The target was a DUF952 domain-containing protein from Vagococcus, with the sequence: MIKLLIYRMLSEKEWNENKNKQIYEPEELVRDGFIHFSFKNQLIDVANAVYQKYEKLIVLEVNAEKLTHPESLKIEDLYHYGVDYPHLYSPLNLSAIVAQFEMVHLETGFQFNLG

The starting binder was a nanobody, numbered sequentially along its chain: QVQLQESGGGLVQAGGSLRLSCAASGRSISLFDMGWFRQAPGKEREFVATIGRIRGTTYYTDSVKGRFTISRDNAKNTVYLQMNSLKPDDTAVYYCAASLAPGGSIDDEDEYDYWGQGTQVTVSS

The predicted pose of the binder on its target:
């Protein structure tokens, strides 16, 4: 069985406010109806496109099989970009996070922090 | 990149109304959550209202709830702030702002990537 991994990028501030909770319910979930995720191969492009003002991003690796509400995960292209993105239409149980990384903003764009 | 230009500010008597407009160019506002902030003399800039890009859900700071209405017209690439029952405390420079990243707090100015130059609203007693 192929493990489906999805990725949430967020600021260090937002993560510090949420990392000690059992669920992550960002304001965008109420506002938009879902939490934005990315696949791994989309992370650099999305970070460079929408997160340019951040010096560092926290990246949460989520195993979709561990979601409390796996039926709420939709793979879709709502904005008609021509590429699908994972959208979670429920809060995220933090127990589904299997790894945490950082990306750092260099003059040439974001890179994974391999340190 | 998107450029934002506010208009519609001016002098109005307390109890009056104004409608601010924020015209965008360069990119469609459908890509952004859009917001209004204001800065009174000698104070830090504060959140006023935001409208979401997906569902058009609106949020307001408590002091303007019931009096102000944010709206968006994606076809005209314009965001509006209808301000009714204006009070002297509403006197400020009003800024339109756009947020591209989906996360973070809607009332945190650091979550907004693009800003207009501002339009002055003065409410006389």
């Amino acid at each position: 069985m192929i493990k489906l991994l999805i990725y949430r990028m967020l600021s260090e501030k937002e993560w510090n406010e949420n990392k000690n909770k059992q669920i992550y319910e960002p304001e965008e979930l109420v506002r938009d109806g879902f939490i934005h995720f990315s696949f791994k191969n989309q992370l650099i492009d999305v970070a460079n496109a929408v997160y340019q003002k951040y010096e560092k991003l926290i990246v949460l690796e989520v195993n979709a099989e561990k979601l409390t509400h796996p039926e709420s995960l939709k793979i879709e292209d709502l904005y008609h970009y021509g590429v699908d993105y994972p959208h979670l239409y429920s809060p995220l149980n933090l127990s589904a996070i299997v790894a945490q990384f950082e990306m750092v903003h260099l003059e040439t764009g974001f890179q994974f922090n391999l340190g | 990149q998107v450029q934002l230009q506010e208009s519609g500010g001016g002098l109005v008597q307390a109890g009056g109304s104004l409608r601010l407009s924020c015209a965008a160019s360069g990119r469609s506002i459908s890509l952004f959550d859009m917001g209004w902030f204001r800065q009174a003399p000698g104070k830090e800039r504060e959140f006023v209202a935001t409208i979401g890009r997906i569902r058009g859900t609106t949020y307001y700071t408590d002091s303007v709830k019931g009096r102000f209405t944010i709206s968006r017209d994606n076809a005209k690439n314009t965001v509006y702030l209808q301000m009714n029952s204006l009070k002297p405390d509403d006197t400020a420079v009003y800024y339109c702002a756009a947020s591209l990243a989906p996360g973070g707090s809607i009332d945190d100015e650091d979550e907004y990537d693009y800003w207009g130059q501002g339009t002055q609203v003065t409410v006389s007693s």

All structures and binding effects described here were predicted by computation, and none was measured.

The first design carried Arg55Val in the binder's CDR2, where the arginine lay against target Asp32 and Gly33. It was a poorer predicted binder than its parent, the starting nanobody. No reliable binding position emerged, possibly because valine lacked the reach and positive charge that suited this acidic patch.

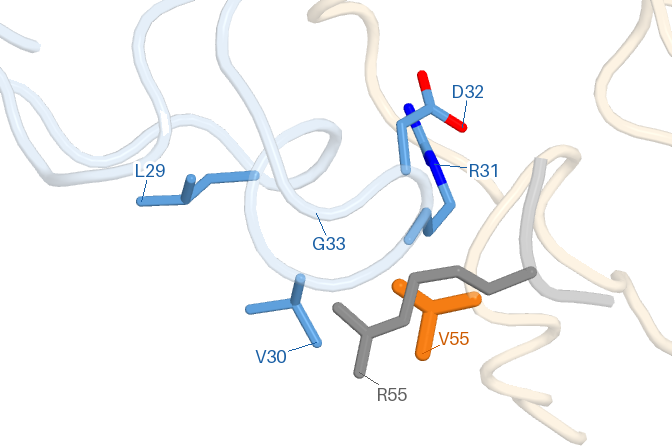
Arg55Val is shown beside target residues Leu29 to Gly33, with the old side chain in gray, the new one in orange and the target's residues in blue. Dashes in these pictures mark polar contacts in a single prediction; the text follows the consensus of the predictions, so the two can differ.

Gly103His added a side chain to a CDR3 glycine that grazed target Arg8, Glu14, Glu28 and Tyr51. The design scored below the parent and could not be placed with confidence. The loop may have needed glycine's small size or backbone freedom here.

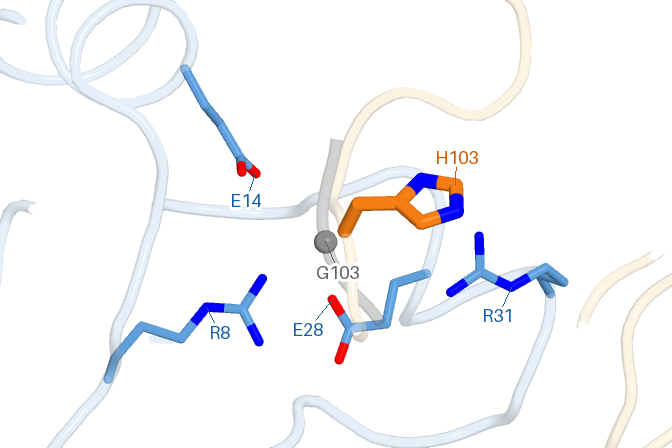
Gly103His is shown with target Arg8, Glu14, Glu28 and Arg31.

Pro102Ile replaced the neighboring proline, which rested on target His36 and hydrogen-bonded through its backbone to target Arg31. The substitution was computed to be unfavorable, and the modelled complex became uncertain. The proline ring probably held the loop in a shape that served both contacts.

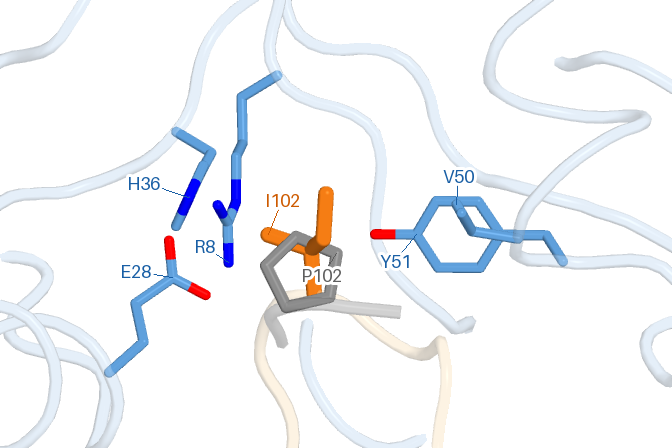
Pro102Ile appears among target Arg8, Glu28, His36, Val50 and Tyr51.

In CDR2, Ile54Tyr enlarged a side chain that packed against target Asp32, Phe34 and Tyr79. This design scored level with the parent and was not retained. The tyrosine kept Asp32 and Tyr79 but exchanged Phe34 for target His36, with which it formed a hydrogen bond. Binder Pro102 gained contact with target Tyr51 and lost its bond to target Arg31, so gains and losses may have cancelled.

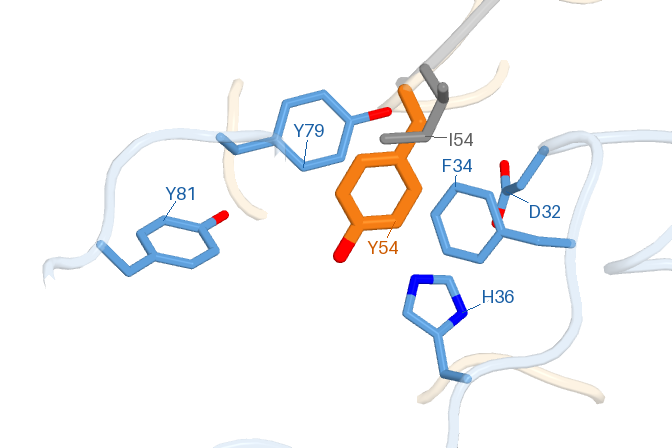
Ile54Tyr is shown with target Asp32, Phe34, His36, Tyr79 and Tyr81.

Ile54His offered a smaller ring to the same three target neighbors of the isoleucine. Predicted binding was essentially unchanged, and the parent stood. Histidine kept all three contacts and hydrogen-bonded to target Tyr79, while binder Pro102 gained contact with target Glu28. This partly aromatic patch seemed to accept various bulky side chains without rewarding an extra hydrogen bond.

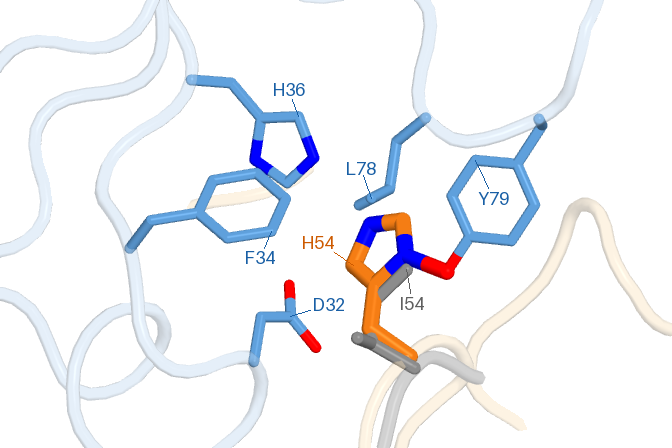
Ile54His is shown with target Asp32, Phe34, His36, Leu78 and Tyr79.

Tyr59Leu altered a CDR2 residue that only brushed target Glu27, Val30 and Arg31. It was computed to be neutral and was set aside. Leucine made no persistent contact, suggesting that the tyrosine had contributed little in this parent.

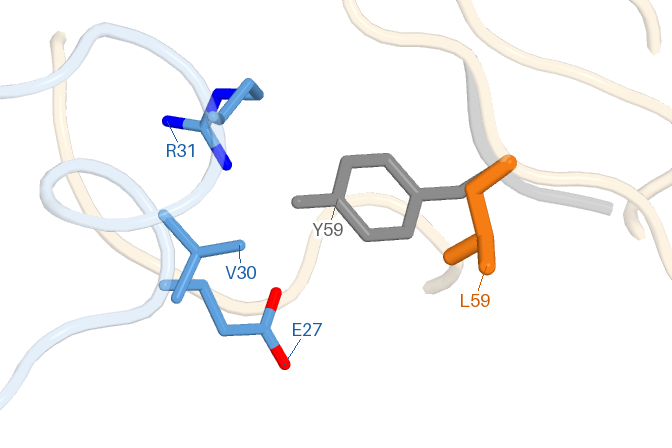
Tyr59Leu appears near target Glu27, Val30 and Arg31.

Asp113Trp replaced a CDR3 aspartate that lay against target Lys53 and formed a salt bridge with it. The result was a poorer predicted binder with no well-defined binding mode. Losing the charge pair and having to accommodate a large indole were both plausible causes.

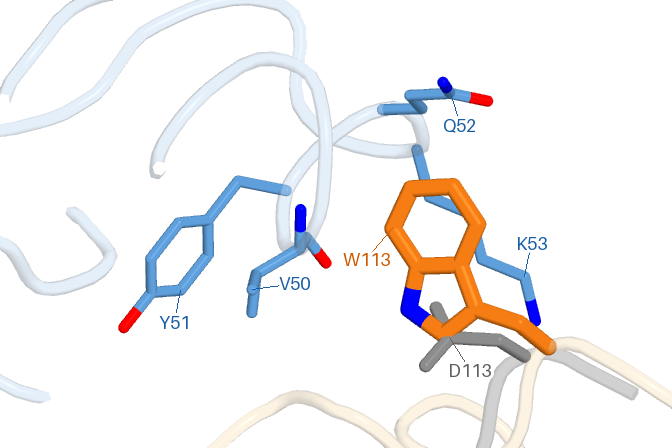
Asp113Trp is shown with target Val50, Tyr51, Gln52 and Lys53.

Gly104Leu changed a CDR3 glycine in light contact with target Glu14, Glu27 and Arg31. It scored below the parent, and its position on the target was unresolved. A bulky hydrophobic group may have been ill suited to these charged surroundings, or may have restricted the loop's turn.

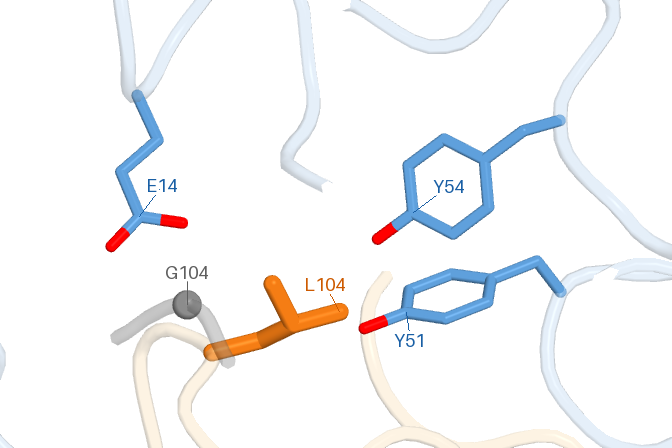
Gly104Leu is shown with target Glu14, Tyr51 and Tyr54.

Ser105Ala removed the hydroxyl from the next binder residue, which just reached target Glu27. The substitution was computed to be unfavorable and gave no dependable model of the complex. The hydroxyl may have supported the loop or its approach to the glutamate, although so faint a contact did not establish a cause.

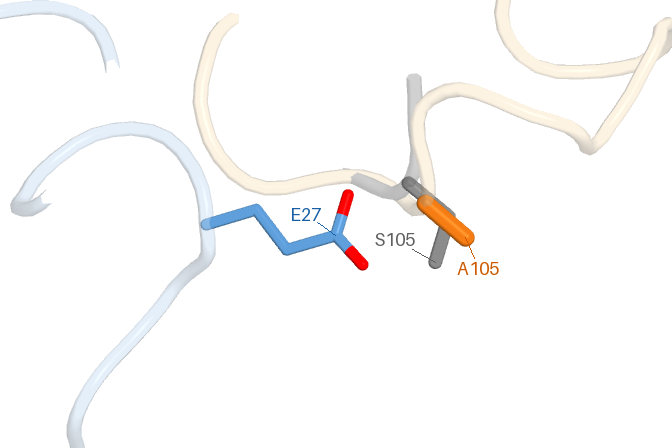
Ser105Ala appears beside target Glu27.

Asp107Ser replaced a CDR3 aspartate whose negative charge sat close to that of target Glu27. The design was a better predicted binder and became the parent. Serine made no lasting contact with the target, so the gain most likely came from relieving repulsion between the two carboxylates.

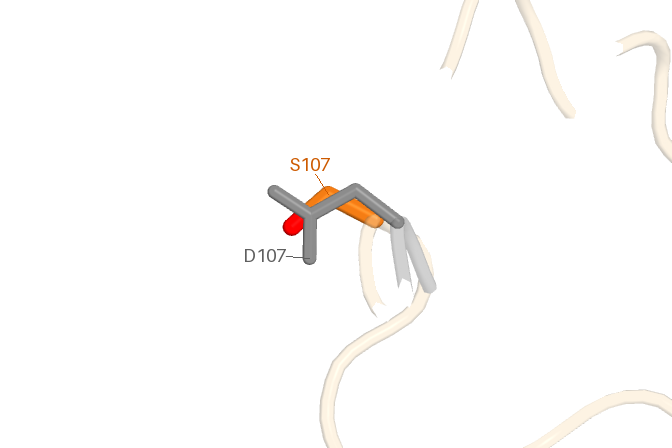
Asp107Ser is shown with no target residue close enough to be drawn.

Ala101Met lengthened a small CDR3 side chain that sat against target Tyr51. It scored far below the new parent. No convincing bound arrangement was found, perhaps because a space that fitted a methyl group could not take methionine without displacing the loop.

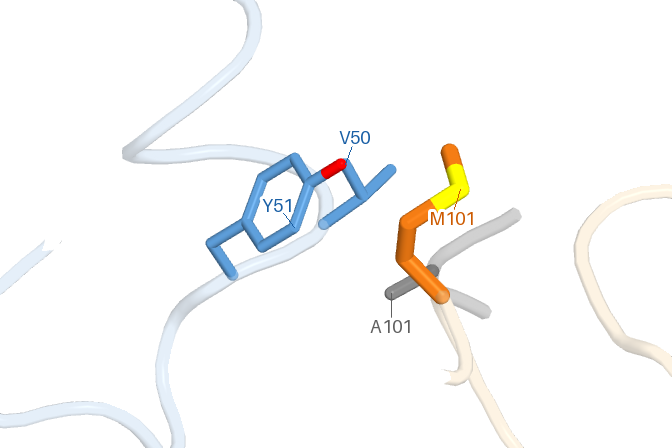
Ala101Met is shown with target Val50 and Tyr51.

Leu100Ile moved the branch point of the adjacent binder side chain, which touched target Val50. The design scored about the same as the parent, so leucine stayed. Isoleucine preserved the contact, and binder Pro102 gained one with target Tyr51. Either isomer apparently supplied enough hydrophobic surface for the valine.

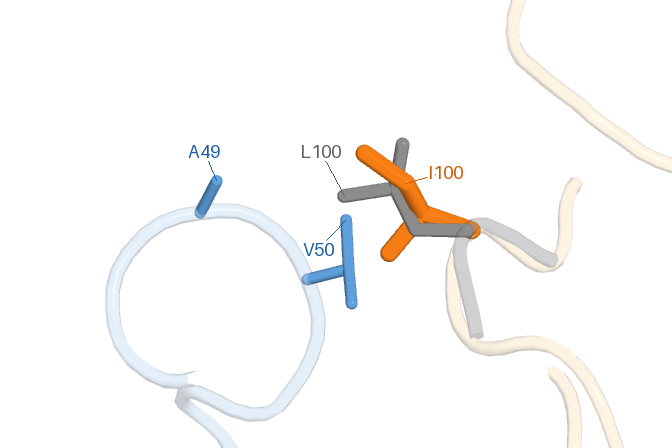
Leu100Ile is shown with target Ala49 and Val50.

Ile106Ser changed a CDR3 residue that leaned on target Arg31 while its backbone hydrogen-bonded to target Glu27. This was a far better predicted binder, and it became the parent, carrying Asp107Ser with it. Serine kept the backbone bond and added a side-chain hydrogen bond to Glu27. Binder Tyr59 also settled against that glutamate, while binder Ser105 lost a hydrogen bond to it. A small hydroxyl-bearing residue probably suited this charged surface better than a branched hydrocarbon.

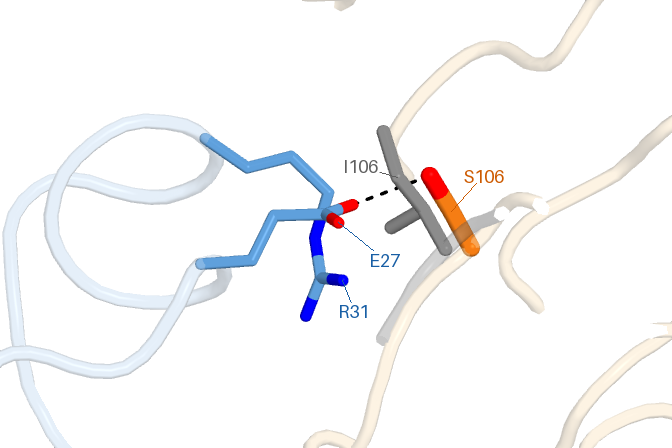
Ile106Ser appears beside target Glu27 and Arg31.

Arg53Lys exchanged one basic residue for another at a CDR2 position that skimmed target Tyr79. The substitution was computed to be neutral and was not kept. Lysine had no stable contact, but CDR3 contacts shifted in ways that may have balanced out. Binder Ala101 gained packing with target Val50 and a backbone bond to target Lys53, and binder Glu111 packed against target Tyr54. Meanwhile, binder Pro102 lost its hold on target Arg31 and His36, and binder Gly104 lost a backbone bond to target Glu14.

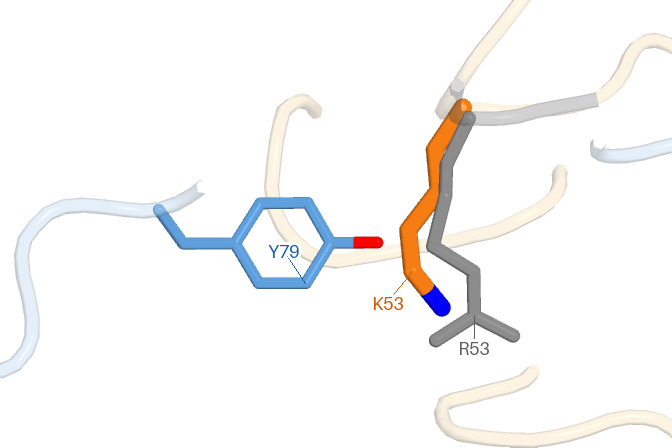
Arg53Lys is shown with target Tyr79.

Gly103Phe placed an aromatic ring on the CDR3 glycine that, in this parent, lightly touched target Arg8, Glu14 and Glu28. The design scored far below the parent. The ring packed widely, against target Met9, Leu10, Ser11, Glu14, Tyr51, Tyr54 and Leu57, and binder Ala101 reached target Val50. However, binder Pro102 left target His36, and the hydrogen bonds from binder Gly104 to target Glu14 and from binder Glu111 to target Tyr54 disappeared. Together with the histidine result, this suggested that a ring here disturbed the seating of the loop, at a cost that new packing could not repay.

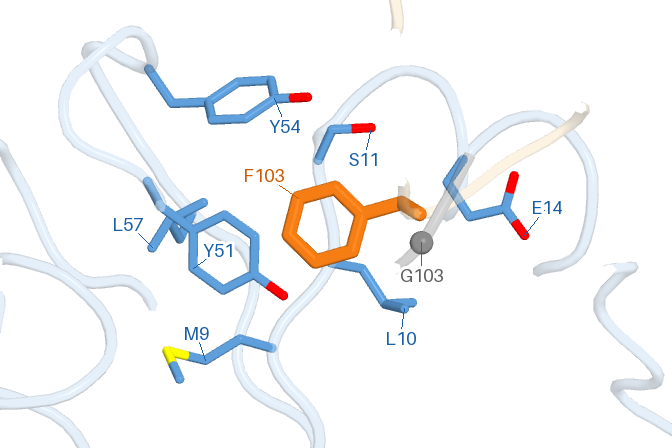
Gly103Phe appears among target Met9, Leu10, Ser11, Glu14, Tyr51, Tyr54 and Leu57.

Glu109Gln neutralized a CDR3 residue with no regular partner on the target. It scored on a par with the parent, which was retained. Glutamine likewise made no consistent contact, so this charge was probably too remote to matter.

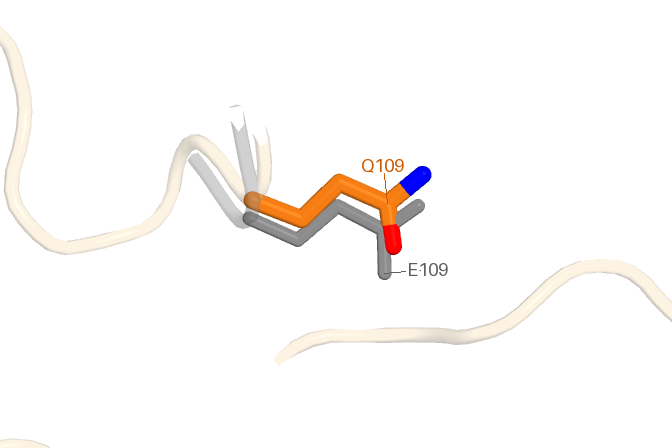
Glu109Gln is shown without target residues, none being near enough to draw.

Arg53Ile put a branched hydrophobic residue in place of the CDR2 arginine at the fringe of target Tyr79. It was computed to be strongly unfavorable, and the binder could not be reliably positioned. The arginine's slight contact did not explain so large an effect, but the tolerance of lysine suggested a need for positive charge or a long, flexible side chain.

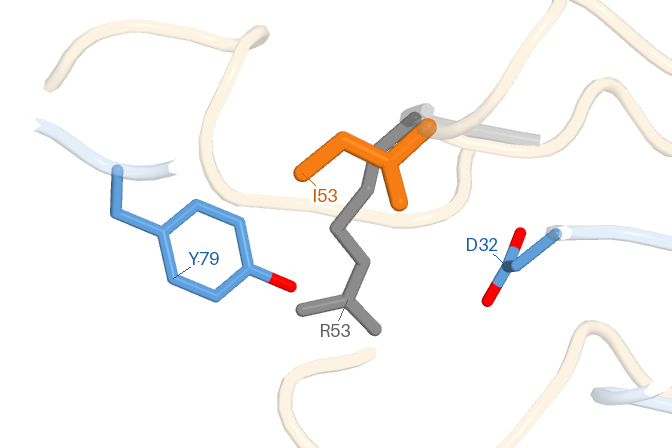
Arg53Ile is laid onto the earlier design's pose, with target Asp32 and Tyr79.

Leu31Asp and Ser99Lys were made together. The binder's Leu31, in CDR1, grazed target Tyr81, and its Ser99, in CDR3, had no sustained target contact. The design scored above the parent, and both substitutions were kept. Binder Asp31 still only grazed Tyr81, while binder Lys99 lay near the like charge of target Arg31. Binder Ser106 gained a hydrogen bond to that arginine, and binder Gly104 lost its backbone bond to target Glu14. These contacts did not clearly account for the gain, and neither substitution could be credited alone.

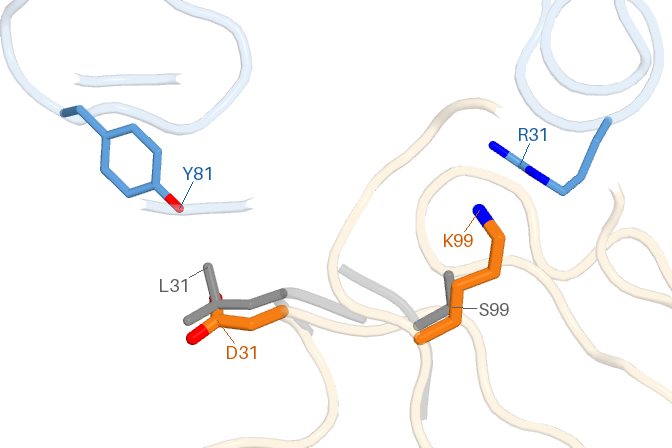
Leu31Asp and Ser99Lys are shown with target Arg31 and Tyr81.

The best design overall thus combined Leu31Asp, Ser99Lys, Ile106Ser and Asp107Ser. It was a far better predicted binder than the starting nanobody, and its interface was modelled with confidence. Its sequence was: QVQLQESGGGLVQAGGSLRLSCAASGRSISDFDMGWFRQAPGKEREFVATIGRIRGTTYYTDSVKGRFTISRDNAKNTVYLQMNSLKPDDTAVYYCAAKLAPGGSSSDEDEYDYWGQGTQVTVSS

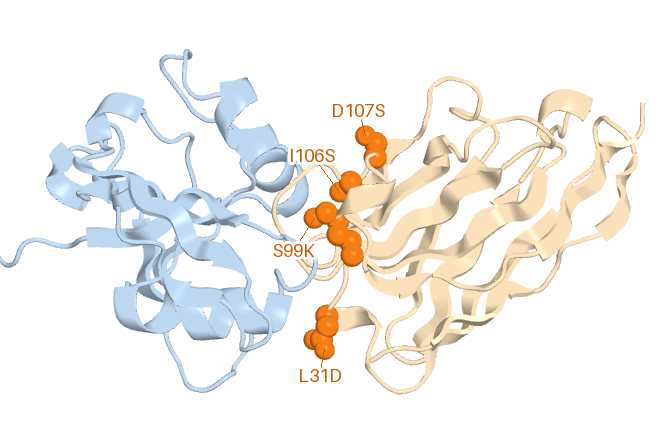
The whole final complex is shown with the target in pale blue, the binder in pale orange and the side chains that differ from the start as orange spheres.

Taken together, the predictions favored a binder that surrounded the target's charged stretch from Glu27 to Asp32. In the best design, target Arg31 formed a salt bridge with binder Asp33 and hydrogen bonds with binder Arg55, Thr57, Pro102 and Ser106. The clearest gains came from small, uncharged polar residues near target Glu27, with serine offering a hydrogen bond at binder position 106 and removing a like charge at 107. Further CDR3 contacts spread the interface: binder Leu100 and Ala101 met target Val50 and Tyr51, binder Asp108 paired with target Lys13, and binder residues 110 to 112 hydrogen-bonded to target Lys53 and Tyr54.

Elsewhere on the binder, the predictions favored keeping the compact run of Ala101, Pro102, Gly103, Gly104 and Ser105, along with Arg55, Asp113 and a long basic residue at 53, and they supported Asp31 and Lys99 as a pair. They allowed isoleucine, tyrosine or histidine at 54, and leucine or isoleucine at 100. They argued against hydrophobic replacements for the charged residues at 53, 55 and 113, against an acidic residue at 107, and against added bulk from 101 to 104, even where it created new packing.